A binder for this site on a GIY-YIG domain-containing protein faces a mixed chemical problem. Leucine and isoleucine side chains on the target's helices and strands lie among lysines, acids and glutamines, so covering the greasy surface means also accommodating polar groups that would otherwise bond to water.

The target sequence is: MYFVYLLGCKDGSIYTGITNDLKQRLNRHKKGKGGNYTRAKGAEKILYTEQHANRSSALKREAEIKRLTRQKKLDLIQSSA

The starting nanobody is: QVQLQESGGGLVQAGGSLRLSCAASGSISDILVMGWYRQAPGKEREQVAGIINRLGTSYADSVKGRFTISRDNDTVYLQMNSLKPEDTAVYYCAARTFYDISTGSRRTYWGQGTQVTVSS

Here is the predicted structure of the unmutated complex.
Amino acid sequence: MYFVYLLGCKDGSIYTGITNDLKQRLNRHKKGKGGNYTRAKGAEKILYTEQHANRSSALKREAEIKRLTRQKKLDLIQSSA
Amino acid sequence: QVQLQESGGGLVQAGGSLRLSCAASGSISDILVMGWYRQAPGKEREQVAGIINRLGTSYADSVKGRFTISRDNDTVYLQMNSLKPEDTAVYYCAARTFYDISTGSRRTYWGQGTQVTVSS
Repeated sequence: MYFVYLLGCKDGSIYTGITNDLKQRLNRHKKGKGGNYTRAKGAEKILYTEQHANRSSALKREAEIKRLTRQKKLDLIQSSA
Repeated sequence: QVQLQESGGGLVQAGGSLRLSCAASGSISDILVMGWYRQAPGKEREQVAGIINRLGTSYADSVKGRFTISRDNDTVYLQMNSLKPEDTAVYYCAARTFYDISTGSRRTYWGQGTQVTVSS
């Protein structure tokens, strides 16, 4: 089971990532161990998640979401109600 | 718990305007999205507009340029201009929390709904 997620950062930027363990991954982001982007921006909260059966499916979806404009990411967050 | 109270619905002629209000109360500190959804008879509920925390706003394509969402403290407004018969629906205010990773859950709170009817 993999998750594709959107992470809100302190400066208002939105990070896209994948993980098989959301709790562990968020903890790493908050401790500055989630990569250069979120260490520089300051990880805060999960804004959106999707479940995927395997890593390959999650990677394809992550790439699709990374290509979205900020507005389309906000649309995605809103539409998931 | 979050309580939502909508107001401002009614009957209006095509081309007219209405302003919906949604007052939120209760435990509102964890709200990520506040916004409006609508459901016409026989159709699925669809998004209309939302304010996503301090990150921005979102609009359905069908209402862009005609509807404007805004916020004043714990009250969210939807200004609906150039109304069309196809905008006829029950409009629901909704508040959705951040994803809480420790519980693995997210909550959506809904208002009672307010009827908007646009006659030709």

All structures here are predicted, and every change in binding is a computational model's judgment of them, not a measurement. Numbering is sequential along each chain, and residues belong to the binder unless assigned to the target.

At the start, CDR3 covers target L22, K23, L26 and the strand around I46. CDR2 reaches from target K10 and E44 to the helix bearing L74 and Q78, whose end also meets the binder's Y37, Q47 and R96.

If the binder undergoes F98Y/I101V, its complex is predicted to form more readily. Y98 keeps the phenylalanine's contacts with target K45 and L47 while adding a hydroxyl. The shorter V101 lets go of target I46 but still meets L22, K23 and L26. These contacts do not explain the gain, and neither replacement can be credited alone. Both carry forward as the best design so far.

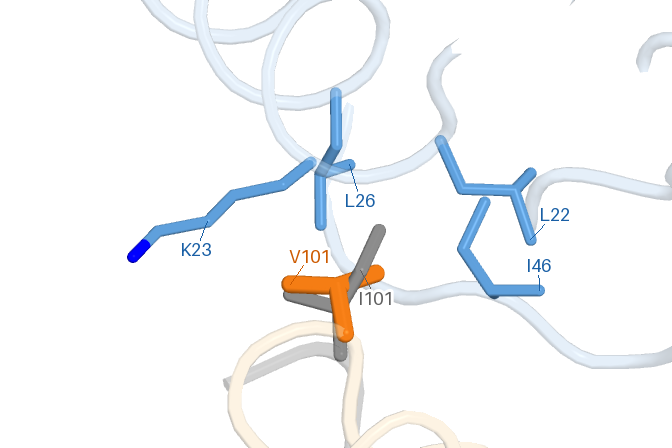
I101V beside target L22, K23, L26 and I46, with the old side chain gray, the new one orange and the target blue. Only one of the repeated predictions is pictured each time, with dashes for its possible hydrogen bonds; the text follows the consensus of the predictions, so the two can differ.

The I52V/G56Q/R96Y mutant is expected to bind more loosely than the best design so far. Q56 gains a hydrogen bond to target R70, and V52 trades target I77 for Q78. Y96 rests against target Q78 but lacks arginine's hydrogen bonds to S80 and the I77 backbone, a plausible cost.

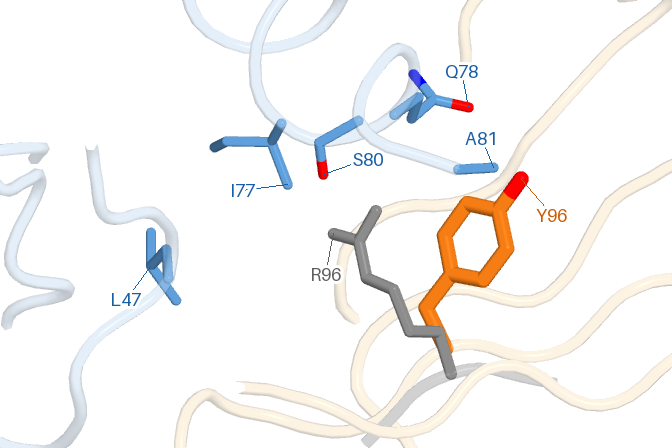
R96Y with target I77, Q78, S80 and A81.

Compared with the best design so far, I28T/S102E produces equivalent predicted binding. Position 28 stays off the target, while E102 forms a new salt bridge with target K23. An exposed ion pair may barely repay the water it displaces. As with every tie, the replacements are dropped.

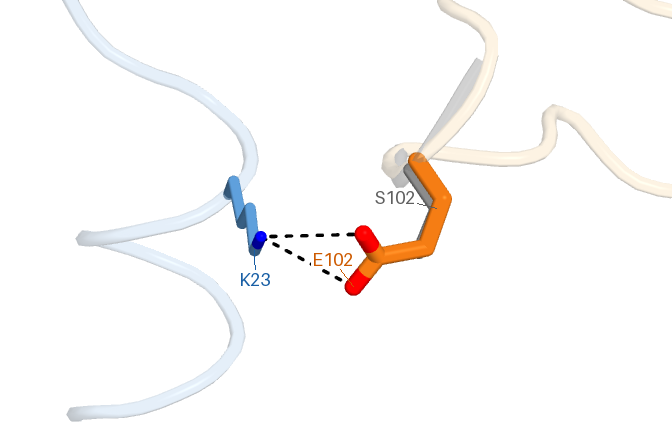
S102E beside target K23.

For predicted binding, S58T/Y59R/V101L is neutral. T58 hydrogen-bonds to target Q78 instead of D75, R59 finds no partner, and L101 exchanges target L22 for I46. The patch around 101 seems to accept more than one branched hydrocarbon.

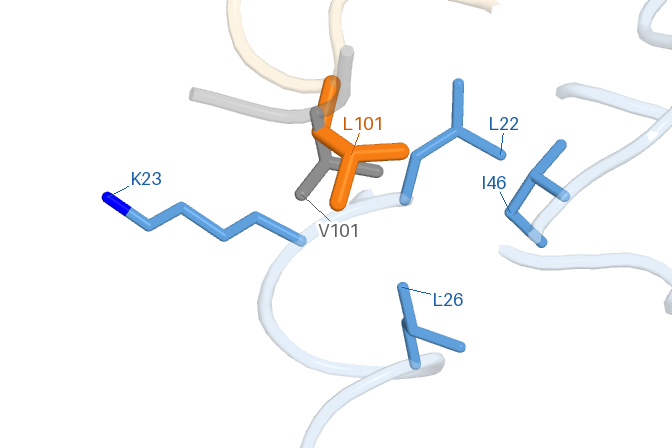
V101L among target L22, K23, L26 and I46.

Per the model, V33I/S58N/R106K probably leaves recognition intact. I33 sits more fully against target I77 and Q78, N58 preserves serine's hydrogen bond to target D75, and K106 still reaches the target's S80 backbone. Q47 loses target S79, but the interface chemistry is largely conserved.

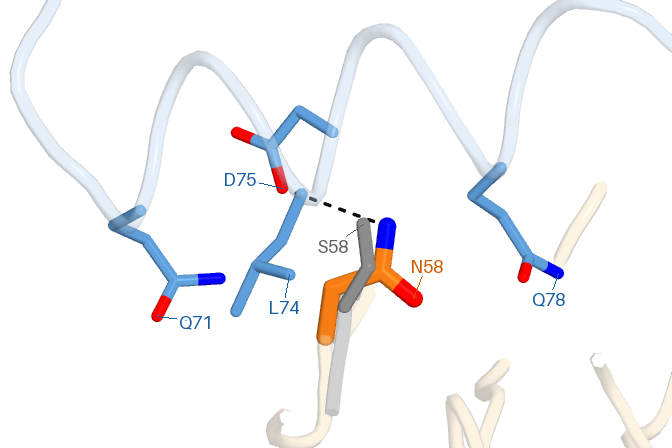
S58N with target Q71, L74, D75 and Q78.

With Y98I/V101T, modelled binding appears diminished. I98 retains target K45 but loses L47, and T101 loses target L26. Removing a ring and swapping a methyl for a hydroxyl both reduce coverage of target leucines, which probably accounts for the decline.

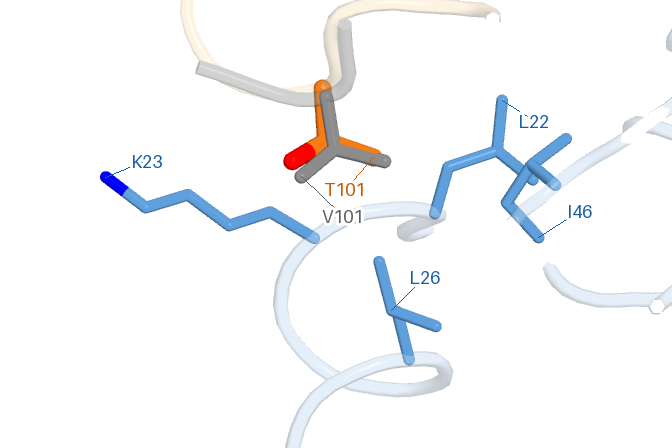
V101T among target L22, K23, L26 and I46.

If the binder takes on G50Q/Y98G, the complex is expected to form less readily. Glycine gives up the ring's packing against target K45 and L47. Q50 presses onto target Q78, while Q47 and I52 lose contacts along that helix. Either the missing ring or crowding at 50 could be responsible.

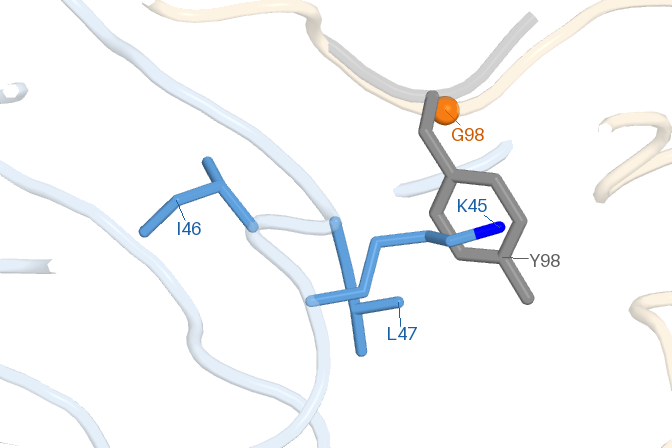
Y98G beside target K45, I46 and L47.

The G56A/T57L/Y59F mutant is predicted to be far looser than the best design so far. A56 gains packing against target L74, but position 57 loses its backbone hydrogen bond to target Q71, and 59 remains out of contact. Glycine allows backbone shapes that other residues resist, so even an added methyl at 56 may disturb CDR2.

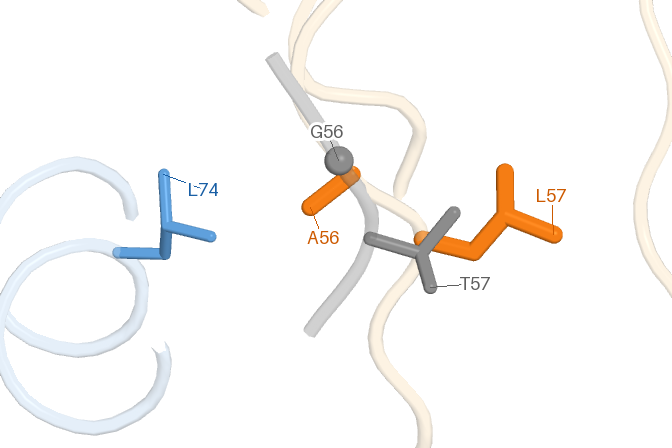
T57L and G56A with target L74.

Against the best design so far, N53S/T57I/R106S produces tighter computed binding. Position 53 has no steady partner before or after, and I57 keeps the backbone bond to target Q71. S106 gives up arginine's bonds to target S80, and I52 slips off target I77. The contacts offer no explanation for the improvement. All three replacements join the best design so far.

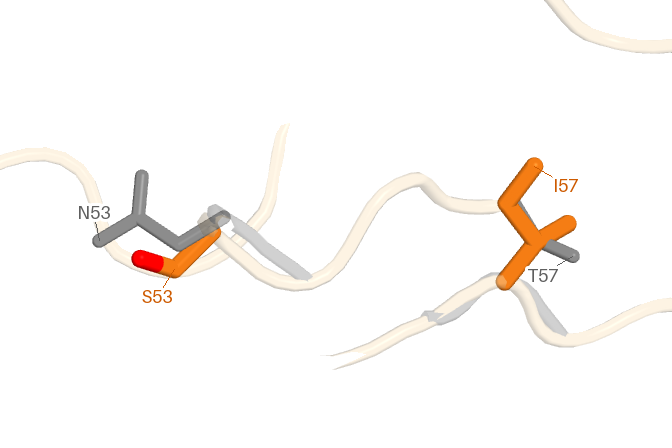
T57I and N53S, with no target residue near enough to draw.

For predicted binding, D30N/L55A/G56E is strongly detrimental. A55 abandons leucine's packing against target G12 and L47 and its backbone bond to R70. N30 loses a salt bridge to target K45, while E56 makes one with target R70. The new ion pair apparently cannot offset some combination of lost packing and lost glycine flexibility.

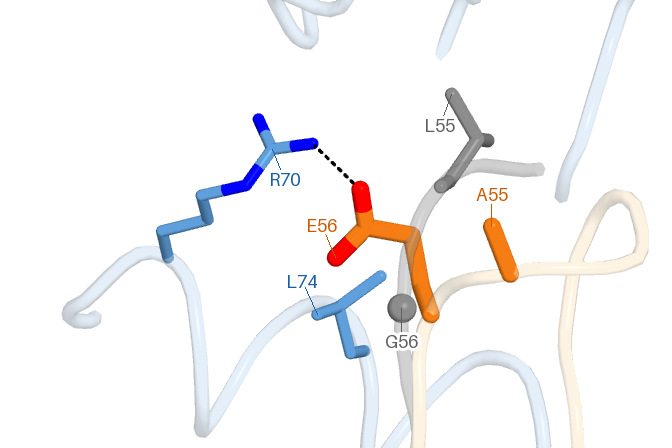
L55A and G56E near target R70 and L74, with the old binder laid onto the new pose.

Per the model, R54A/G56N/S58T probably impairs recognition severely. Alanine removes the salt bridge to target E44 and the hydrogen bond to the target's K10 backbone. N56 meets target L74 and Q78, and T58 bonds to target D75 and Q78. The lost arginine is one suspect, but G56 has again been replaced too.

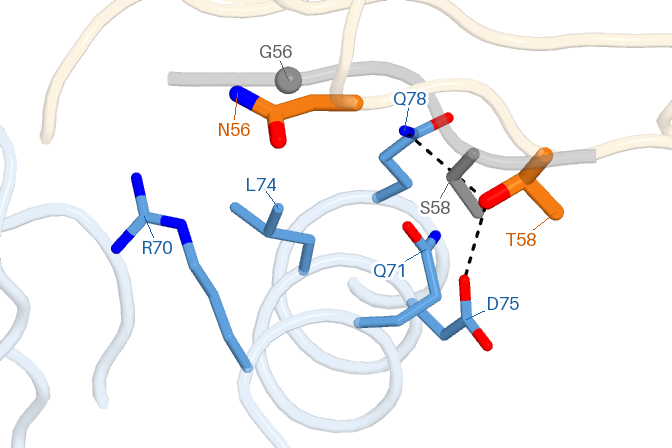
S58T and G56N with target R70, Q71, L74, D75 and Q78.

In the presence of L32E/R96S, modelled binding appears greatly diminished. Serine cannot reach the backbone of target I77, Q78 and S80, where arginine donates hydrogen bonds. E32 pairs with target K45, but D30 loses that same partner, and L55 and Y98 come off target L47. A carboxylate beside that leucine may compound the damage.

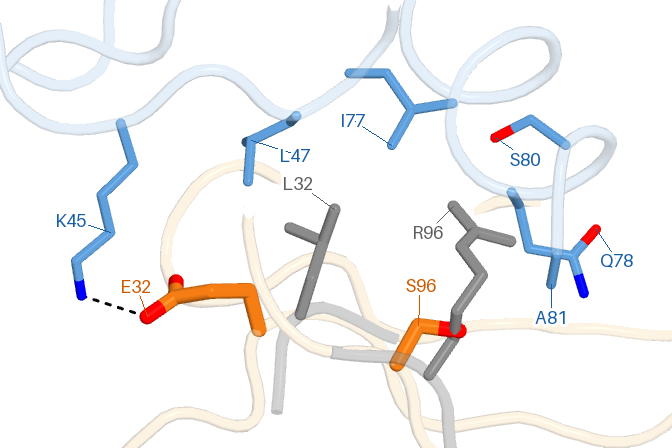
R96S and L32E with target K45, L47, I77, Q78 and S80.

If the binder undergoes L32F/G50K, its complex is predicted to form much less readily. F32 adds target I77 to its contact with L47, and K50 bonds to the target's Q78 backbone. Meanwhile Y37 loses its bond to that backbone, and D30 its salt bridge. The added bulk seems to displace established contacts.

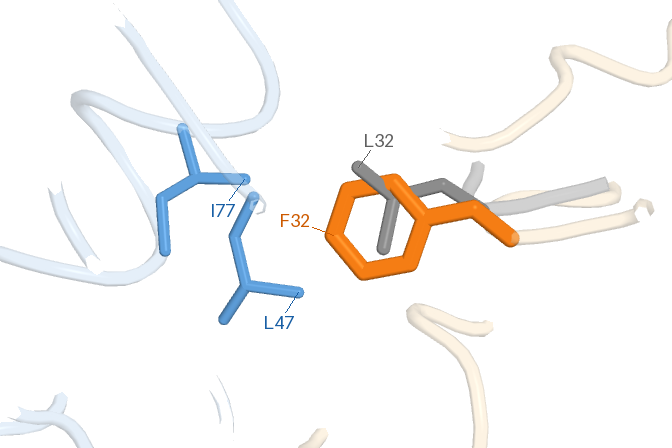
L32F beside target L47 and I77.

The D30N/S102D/T103I mutant is expected to be on par with the best design so far. N30 reduces the salt bridge with target K45 to a hydrogen bond, D102 gains a bridge to target K23, and I103 stays clear of the target. The charge changes may cancel, or both may matter little.

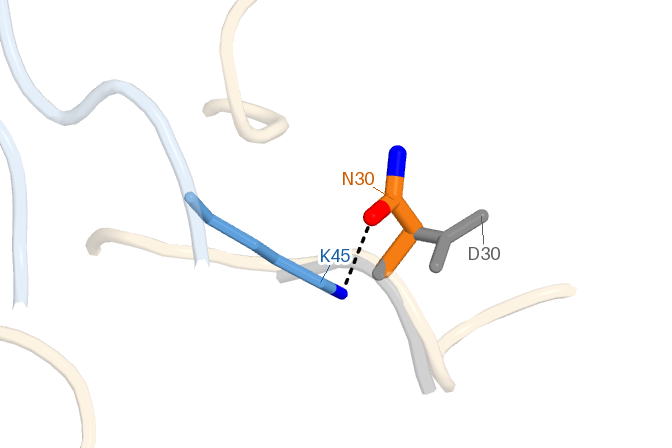
D30N beside target K45.

Relative to the best design so far, R54P/I57L/Y99H gives looser predicted binding. P54 loses target K10 and E44 and restricts the backbone, while L57 keeps the bond to target Q71. H99 gains hydrogen bonds to target I46 and T49, yet both it and V101 leave target L22. Uncovering that leucine, or stiffening CDR2, may outweigh the new bonds.

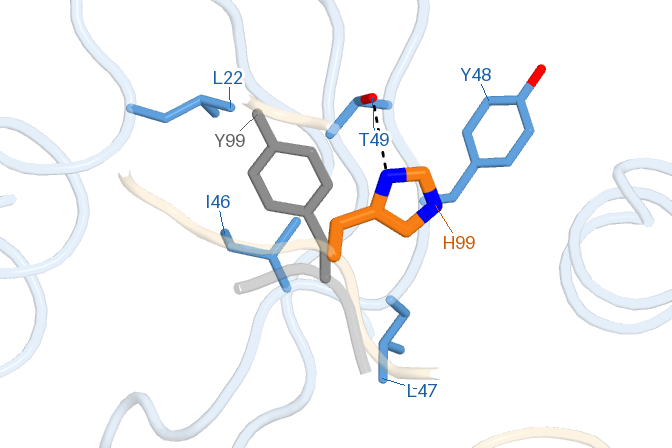
Y99H with target L22, I46, L47, Y48 and T49.

As far as computed binding goes, G56A/Y99R/V101A is highly detrimental. The model cannot place this mutant reliably, so its contacts are unknown. Y99 and V101 previously cover target L22, L26 and I46 between them, and a charged chain and a lone methyl are presumably poor substitutes. G56 is also gone.

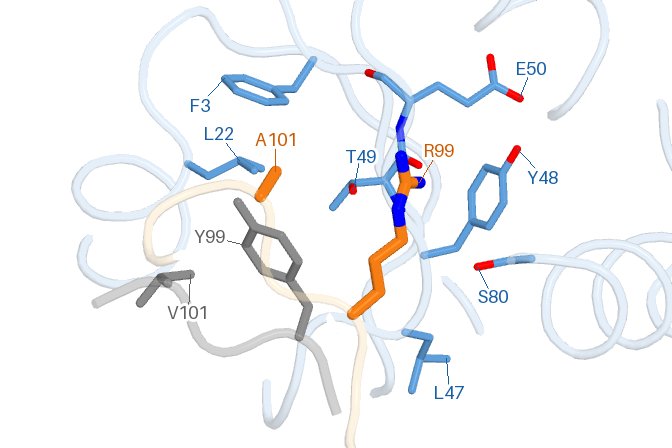
Y99R and V101A near target L22, L47, Y48 and T49, with the mutant laid onto the earlier design's pose.

Per the model, I57T/S102E probably leaves recognition unchanged. Threonine makes the same backbone bond to target Q71 as isoleucine, and E102 again pairs with target K23 without evident benefit. This reversion suggests that I57 alone does not explain the earlier gain.

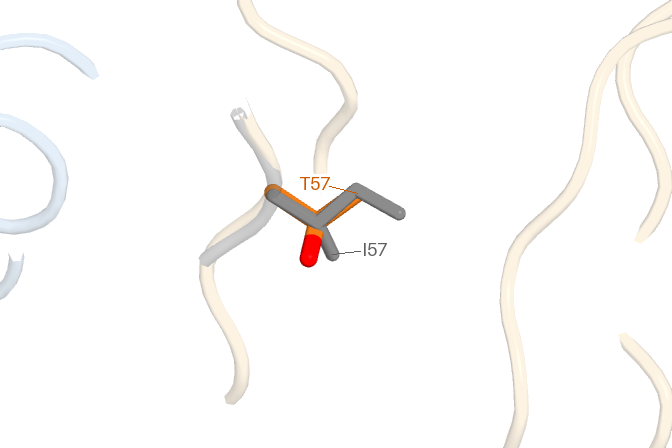
I57T, with no target residue close enough to draw.

With R54N/S102D/T108Q, predicted binding appears unaffected. N54 loses both target K10 and E44, D102 pairs with target K23, and Q108 only grazes target A81. Unless the new bridge compensates, R54 is dispensable, which shifts suspicion in the earlier R54A mutant toward G56N.

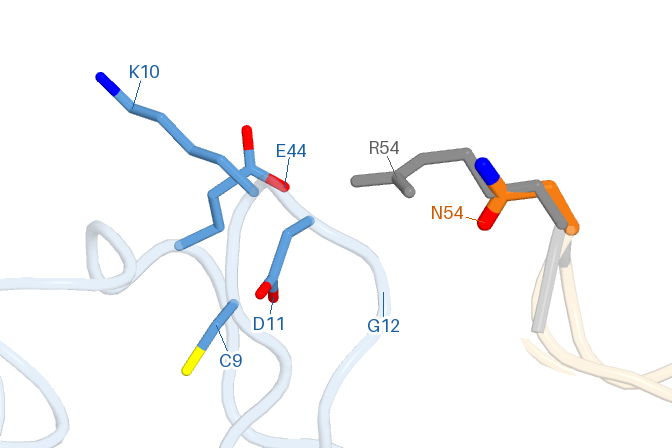
R54N with target K10, D11, G12 and E44.

If the binder takes on S58D/Y98K/Y99L, the complex is expected to form far less readily. D58 puts a negative charge beside target D75, formerly serine's hydrogen-bond partner. K98 loses target K45 and L47, and L99 keeps only target T49. Repulsion and the loss of both rings probably act together.

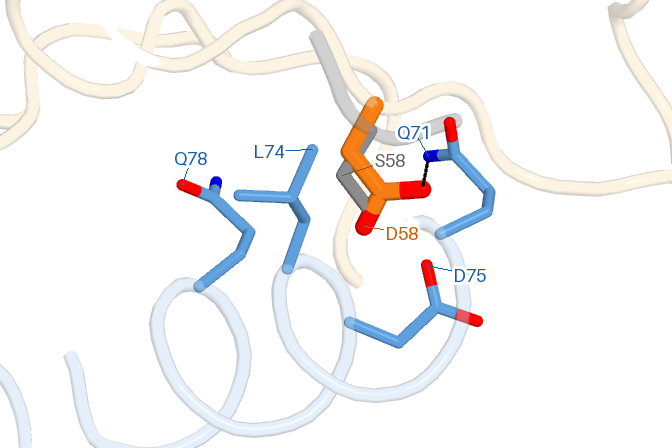
S58D with target Q71, L74, D75 and Q78.

The best design overall carries N53S/T57I/F98Y/I101V/R106S. It is predicted to bind far better than the start, with moderate confidence in its modelled interface.

Its sequence is: QVQLQESGGGLVQAGGSLRLSCAASGSISDILVMGWYRQAPGKEREQVAGIISRLGISYADSVKGRFTISRDNDTVYLQMNSLKPEDTAVYYCAARTYYDVSTGSSRTYWGQGTQVTVSS

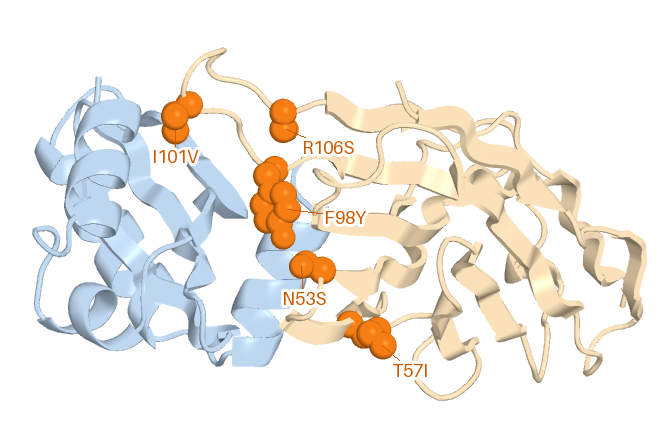
The final complex, with the target pale blue, the binder pale orange and side chains that differ from the start as orange spheres.

Because replacements always come in groups, preferences at single positions remain inferences. The predictions favor tyrosines at 98 and 99 over the target's K45 to T49 strand and L22, an aliphatic residue such as valine at 101, and leucines at 32 and 55 against target L47. They favor arginine at 96 to bond with the backbone around target Q78, supported by framework Y37 and Q47, and a small neutral hydrogen-bonding residue at 58 beside target D75. Position 57 works through its backbone and accepts threonine or isoleucine.

The predictions disfavor replacing G50 or G56, removing the CDR3 rings at 98 and 99, and placing an acid next to target D75 or L47. Added salt bridges bring no net predicted gain, so they are a poor trade for hydrophobic coverage or the backbone bonds of R96.